The target is Immunity protein 50 from Paenibacillus.

Target sequence: MNKYKALISDFDQAKRNFGYLTSFNLSRGTEIEGFQVTLQITLAQSTFDYGEQLSITFTGVKDLEVGQLTGLICWLYLDITDISKDQLEDIRFKVVEYENDIFSLYCSQIAFEIIGQELM

Starting minibinder: RDLEELLRGPMNPEVNAELYRHAEARLARVLGADEKLRRRLYNEIAVILVKQLGYVGASPAEIRSRERALRSLAYDDNPEGFIAAAEAVLAQVN

Predicted structure:
């Protein structure tokens, strides 16, 4: 119950200043990895320069839906919901981007870190 | 011309004037918009203003500061604050 509350709270704080999508990397594992699908994205603080970026990795991705990613102004508003009590499988999170419905997915794990240094 | 065409192209006084009109039109819609449209408007307005600030020679630090302020107001969904901040930038770039 409470084990994901801290993760989501920490993510909500981290994502506040990061929205400009600068990379989108989808990968699929081999049979040894159970054909696990991983999505890694990076979000910058600015459309002017990159500065620090938020790297987010979604592991065990299912039902990925992707809209228009090639638009010039791609600032994401992400919402993460703990759905672990509603699932028969190892699916714990529902992730939705709701500004332009750019993507949505379900996943089993979310990790994030701030990369790079702020440039001044 | 549409917004994407203006944002991809070079800046000149005509483009800046067209961007100004795009920003004004969007600002006029913010208070009456539902949440989804309002978030799109915030994003489009912020991108316009950042490009205009670059055109008038604002320093990188000023551009980042202004963009961060607008994005914070957008994140908090504070439309009156966002409009006030955006109008201040528009006055500076025109």
């Amino acid at each position: 119950m409470n084990k994901y509350k801290a993760l989501i709270s920490d993510f909500d704080q981290a994502k506040r200043n990061f929205g400009y999508l600068t990379s989108f990397n989808l990968s699929r594992g081999t049979e040894i990895e159970g054909f696990q699908v991983t999505l890694q994205i990076t979000l910058a603080q600015s459309t002017f320069d990159y500065g620090e970026q938020l790297s987010i990795t979604f592991t065990g991705v299912k039902d990925l839906e992707v809209g228009q990613l090639t638009g010039l102004i791609c600032w994401l508003y992400l919402d993460i919901t703990d759905i672990s009590k509603d699932q028969l499988e190892d699916i714990r999170f529902k992730v939705v981007e709701y500004e332009n419905d750019i993507f949505s997915l379900y996943c089993s794990q979310i990790a994030f870190e701030i990369i790079g240094q702020e440039l001044m | 011309r549409d917004l994407e065409e203006l944002l991809r192209g070079p800046m000149n006084p005509e483009v800046n004037a067209e961007l100004y009109r795009h920003a004004e039109a969007r600002l006029a819609r913010v208070l009456g918009a539902d949440e989804k449209l309002r978030r799109r408007l915030y994003n489009e307005i912020a991108v316009i203003l950042v490009k205009q600030l670059g055109y008038v020679g604002a320093s990188p630090a000023e551009i980042r500061s202004r963009e961060r302020a607008l994005r914070s107001l957008a994140y908090d969904d504070n439309p009156e604050g966002f409009i006030a901040a955006a109008e201040a930038v528009l006055a500076q770039v025109n």

All structures and binding changes here come from a computer model, with nothing measured in the lab.

What happens when the binder takes Q52L in helix 3 and R71I in helix 4? Predicted binding is essentially unchanged, and the starting design remains the current lead. Position 52 makes no lasting contact either way. I71 keeps the arginine's packing against target W75 and adds target Y20, but hydrogen bonds to target Q45 and R16 disappear elsewhere, so gains and losses may cancel.

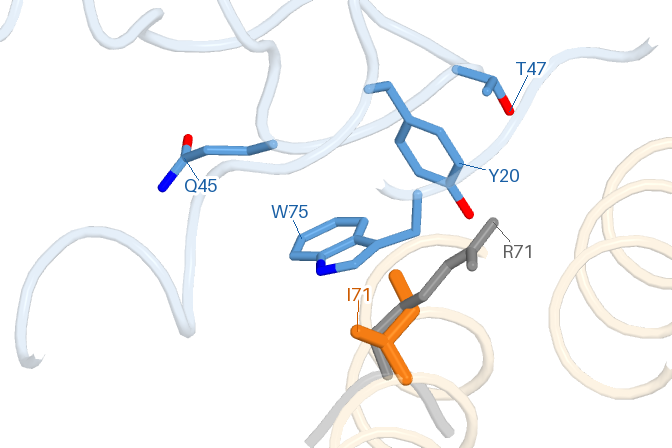
R71I is shown near target Y20, Q45, T47 and W75, with the old side chain gray, the new one orange and target residues blue. Throughout, dashed lines are the polar contacts of just the one model drawn; the description keeps to bonds found in a majority of the models.

How does Y75D in helix 4 fare alongside A85S in helix 5? The pair comes out behind in the prediction, with no reliable placement on the target. Binder Y75 lies against target K15 and R16, while A85 has no steady partner. Aspartate complements those positive charges, but may be too small to replace the ring's packing.

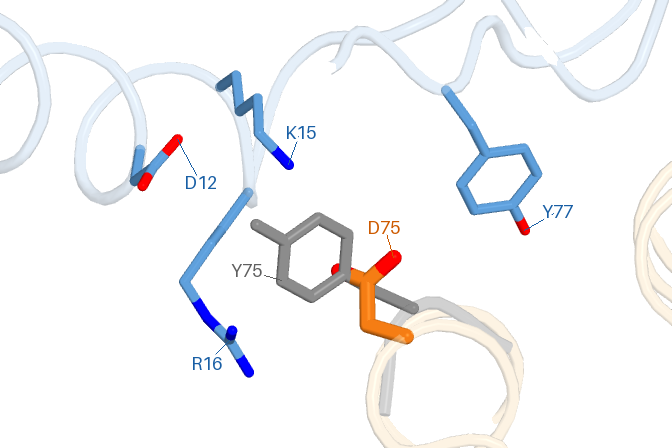
Y75D is shown with target D12, K15, R16 and Y77.

What about E4K, R39P and E67Y, in helices 1, 3 and 4? The modelled interaction gets weaker and the binding geometry becomes uncertain. In the current lead, E4 grazes target L72, R39 rests on target Y77 and Y98, and E67 hydrogen-bonds to target S46 and T47. Proline could distort helix 3, and tyrosine may fit that polar loop poorly.

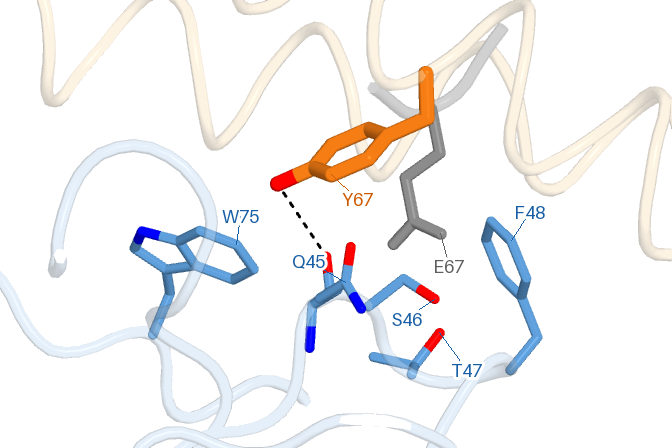
E67Y is shown beside target S46, T47 and F48.

Does combining E4I with A61L and R64Y in helix 4 help? This variant is a poorer predicted binder, and its position is unresolved. Binder E4 and A61 have little or no contact to lose, whereas R64 forms a salt bridge with target D49. Removing that positive charge is a plausible cause, though the trial does not isolate it.

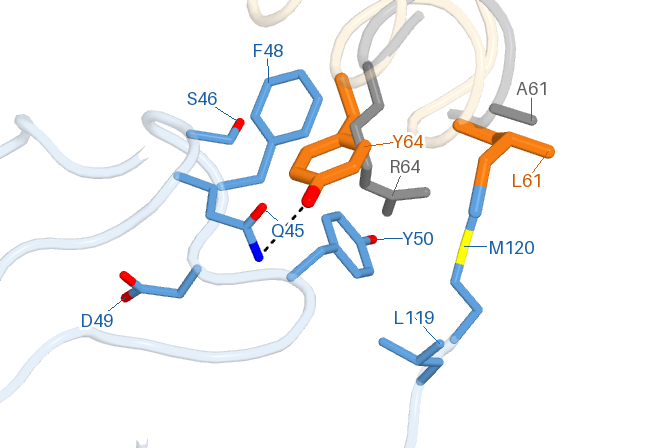
R64Y and A61L are shown near target S46, F48 and D49.

What do E4R and L7R in helix 1 do together with R39D and R40N in helix 3? Predicted binding is reduced, leaving no dependable arrangement to inspect. Binder E4 and R40 only brush the target, but L7 packs against target L72 and I73, an awkward setting for a charge. Aspartate at 39 probably also lacks the reach to cover target Y77 and Y98.

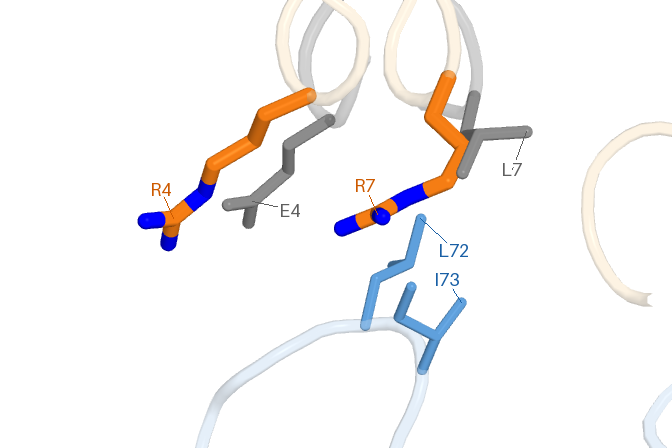
L7R and E4R, overlaid on the earlier pose, are shown with target L72 and I73.

How does the binder respond to R39Q, N43Y and R68L across helices 3 and 4? It is inferior by the score and cannot be placed with confidence. Besides changing R39, the substitutions replace N43, which touches target W75 and hydrogen-bonds to target E99, and R68, which hydrogen-bonds to target Q45. Lost polar contacts or crowding by the new tyrosine could be responsible.

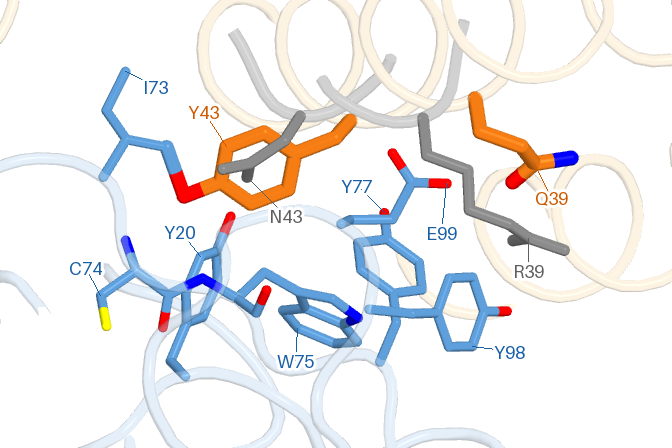
N43Y and R39Q are shown among target W75, Y77, Y98 and E99.

What follows from L41H, Y75P and G81A, in helices 3, 4 and 5? The modelled interaction weakens, with no clear binding mode. Of these binder positions, only 75 steadily touches the target. Proline removes the ring that lies on target K15 and R16 and may disturb the helix, although the other substitutions could affect the fold too.

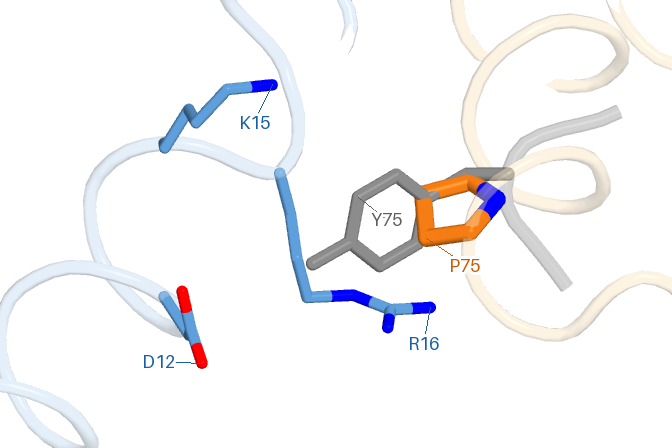
Y75P is shown near target D12, K15 and R16.

What if N43D in helix 3 is joined by P60R and S72D in helix 4? The design comes out ahead in the prediction and becomes the current lead. Binder D43 gives up the asparagine's contact with target E99, packing against target C74 and hydrogen-bonding to the backbone of target W75. R60 retains the proline's contact with target F48, while its long, positive side chain reaches target L119 and forms a salt bridge with target D49. D72 only skims target R16, to which serine made a hydrogen bond. Positions 43 and 60 look the likelier contributors, but their effects cannot be separated.

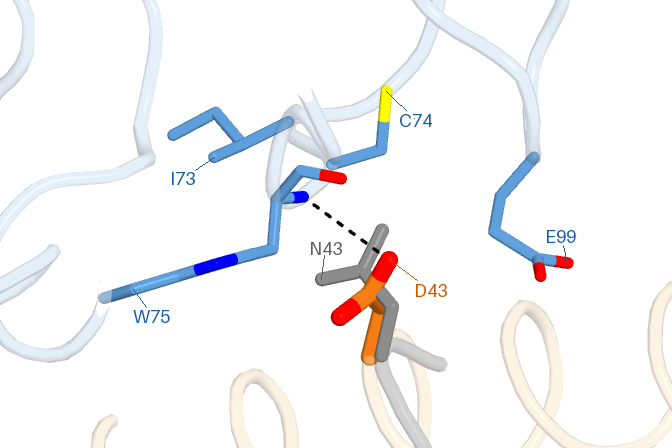
N43D is shown with target I73, C74, W75 and E99.

On this new background, what does I63K in helix 4 do alone? Predicted binding is sharply reduced, and no convincing complex emerges. Binder I63 packs against target F48, so the likely problem is putting a charged group where the aromatic ring has a hydrophobic partner.

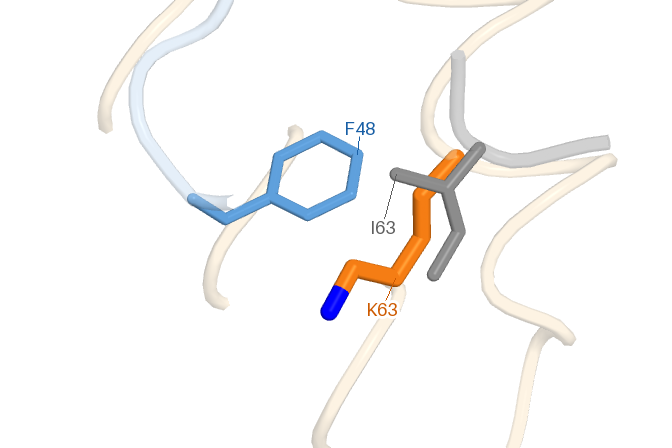
I63K is shown beside target F48.

And K36N alone, in helix 3? It falls far behind in the prediction, with its placement in doubt. Binder K36 forms a salt bridge with target D101. Asparagine is shorter and neutral, which suggests that reach and positive charge matter here.

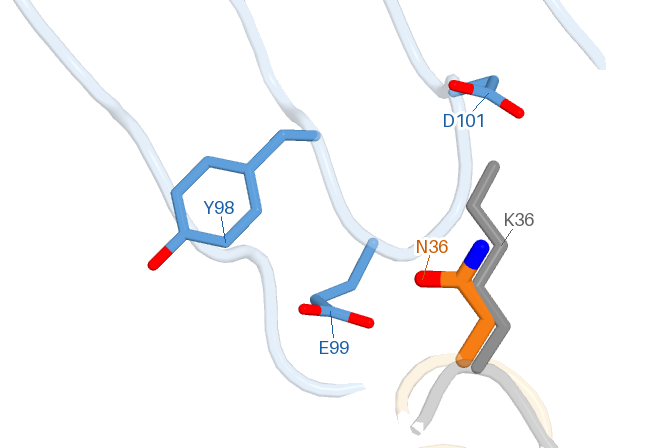
K36N, overlaid on the earlier pose, is shown with target Y98, E99 and D101.

How do R60E and Y75F, both in helix 4, compare with the current lead? They make a poorer predicted binder. E60 still touches target F48 but loses target L119 and the salt bridge to target D49, whose charge it now shares. F75, lacking the hydroxyl, stays on target R16 and trades target Y77 for K15. Either change could carry the cost.

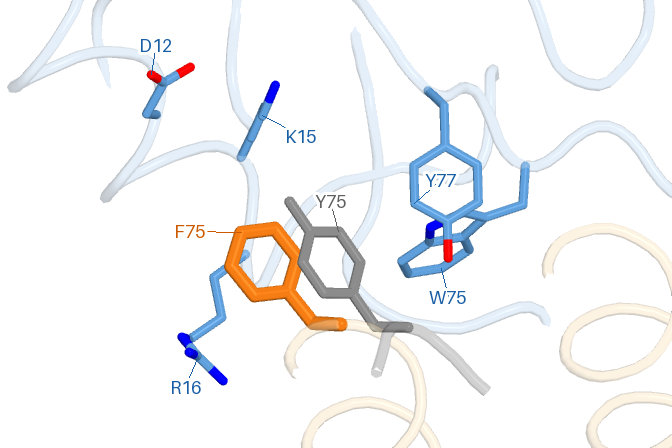
Y75F is shown among target K15, R16, W75 and Y77.

What comes of A46I in helix 3 with I63M in helix 4? The modelled interaction gets stronger, and both substitutions are kept. Binder I46 just reaches target Y20, where alanine had no steady contact. M63 remains against target F48, and binder R64 and E67 now meet that ring too. Unlike lysine, methionine keeps position 63 nonpolar, and its flexibility may help its neighbours settle, though I46 could also contribute.

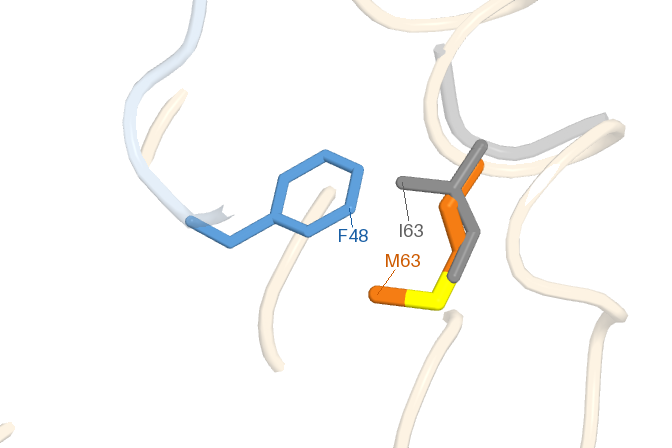
I63M is shown next to target F48.

What does R71I do now, without Q52L? Predicted binding is improved, and the substitution joins the current lead. Binder R71 here hydrogen-bonds to target Y20 and Y77 and lies against target W75. Isoleucine gives up those bonds and packs against both Y20 and W75, while binder V47 gains contact with target T47. A compact hydrophobic group seems to suit this aromatic patch in the present setting; in the first trial, Q52L or the different surroundings may have masked any benefit.

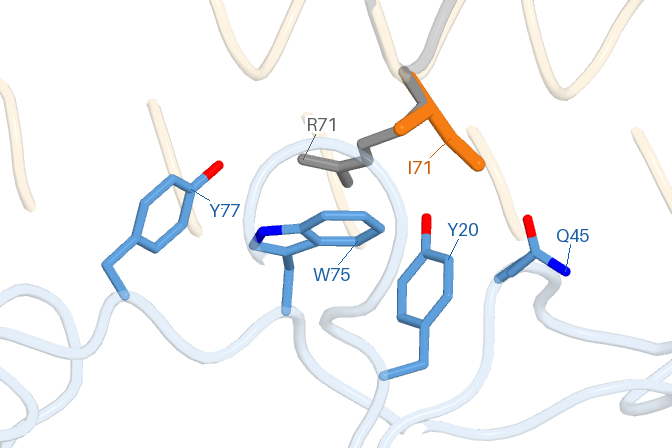
R71I is shown with target Y20, Q45, W75 and Y77.

What happens with the aromatic substitutions I46F and M63Y? The result is far inferior by the score and has no trustworthy bound structure. Binder I46 lightly touches target Y20 and T47, and M63 sits against target F48. One or both rigid rings may be too bulky for these spaces.

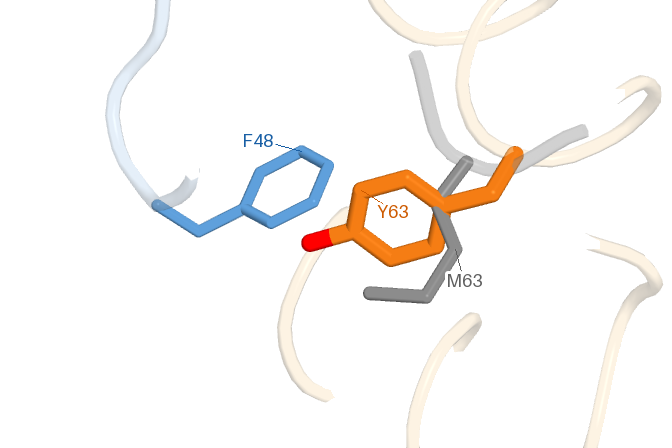
M63Y, overlaid on the earlier pose, is shown beside target F48.

How do E44D, Y55A and V56A in helix 3 fare with Q92E in helix 5? They give a better predicted binder, and all are carried forward. D44 only grazes target L72, as glutamate did, and the other positions make no steady target contact. Elsewhere, binder K36 gains packing with target E99 and binder R40 hydrogen-bonds to the backbone of target I73, while binder R60 loses its salt bridge to target D49. Contacts at the substituted sites do not explain the gain.

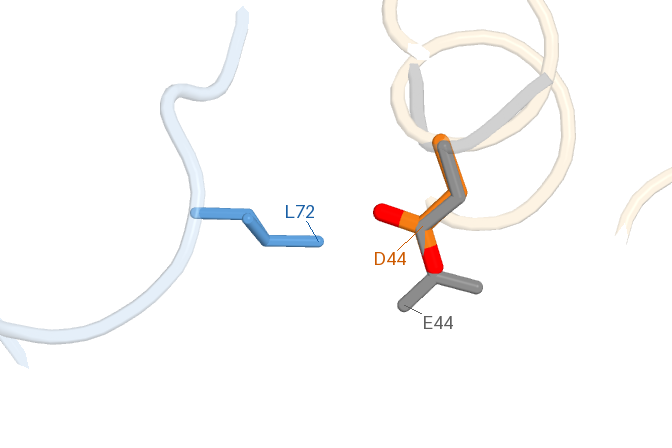
E44D is shown near target L72.

What is the effect of D44Q in helix 3 with Y75H in helix 4? The modelled interaction gets much weaker, so neither is kept. Binder Q44 still just skims target L72. H75 retains target Y77 but leaves target R16 and W75, hydrogen-bonding to target E99 and N100 instead. The whole binder shifts, and its L3 and E4 lose their packing on the target's G71–L72 loop. The new hydrogen bonds apparently fail to repay the lost packing.

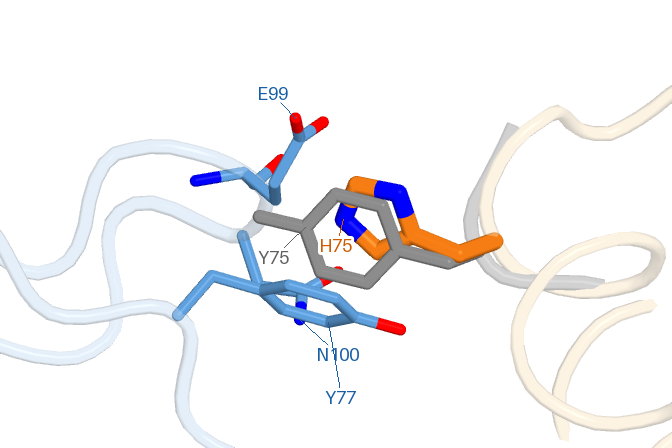
Y75H is shown with target Y77, E99 and N100, with the old binder overlaid on the new pose.

The best design overall carries N43D, E44D, A46I, Y55A, V56A, P60R, I63M, R71I, S72D and Q92E. It comes out far ahead of the start in the prediction, with a confidently modelled interface.

Final sequence: RDLEELLRGPMNPEVNAELYRHAEARLARVLGADEKLRRRLYDDIIVILVKQLGAAGASRAEMRSRERALIDLAYDDNPEGFIAAAEAVLAEVN

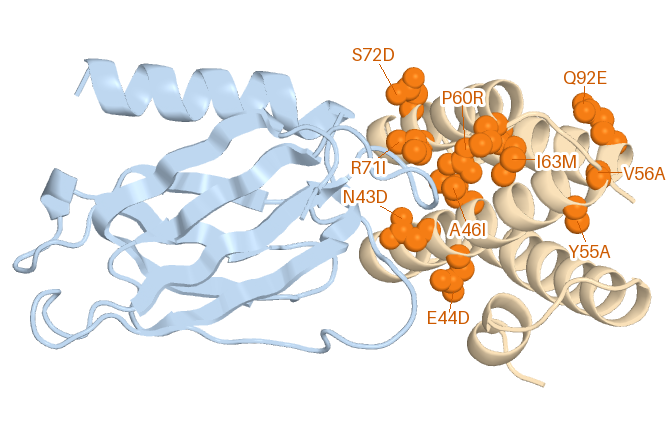
The final complex is shown with the target pale blue, the binder pale orange and side chains that differ from the start as orange spheres.

The predictions favor a binder that covers the target's exposed aromatic and hydrophobic residues with moderately sized side chains. Methionine at binder position 63 meets target F48, isoleucine at 71 meets target Y20 and W75, and leucines at 3 and 7 cover target L72. Tyrosine is favored at binder position 75, where it spans target R16, W75 and Y77; every variant replacing it falls behind, though each carries other substitutions.

Around this packing, the favored design pairs charges: binder K36 with target D101, binder R39 with target E99, binder R64 with target D49, and binder D72 and D76 with target R16. Binder D43 accepts a hydrogen bond from the backbone of target W75, and binder E67 bonds to target S46 and T47. The clearest things to avoid are lysine at 63 and asparagine at 36, each tested alone. Combined substitutions also caution against prolines within the contacting helices, a charge at 7, glutamate at 60, and aromatic rings at 43, 46, 63, 64 or 67.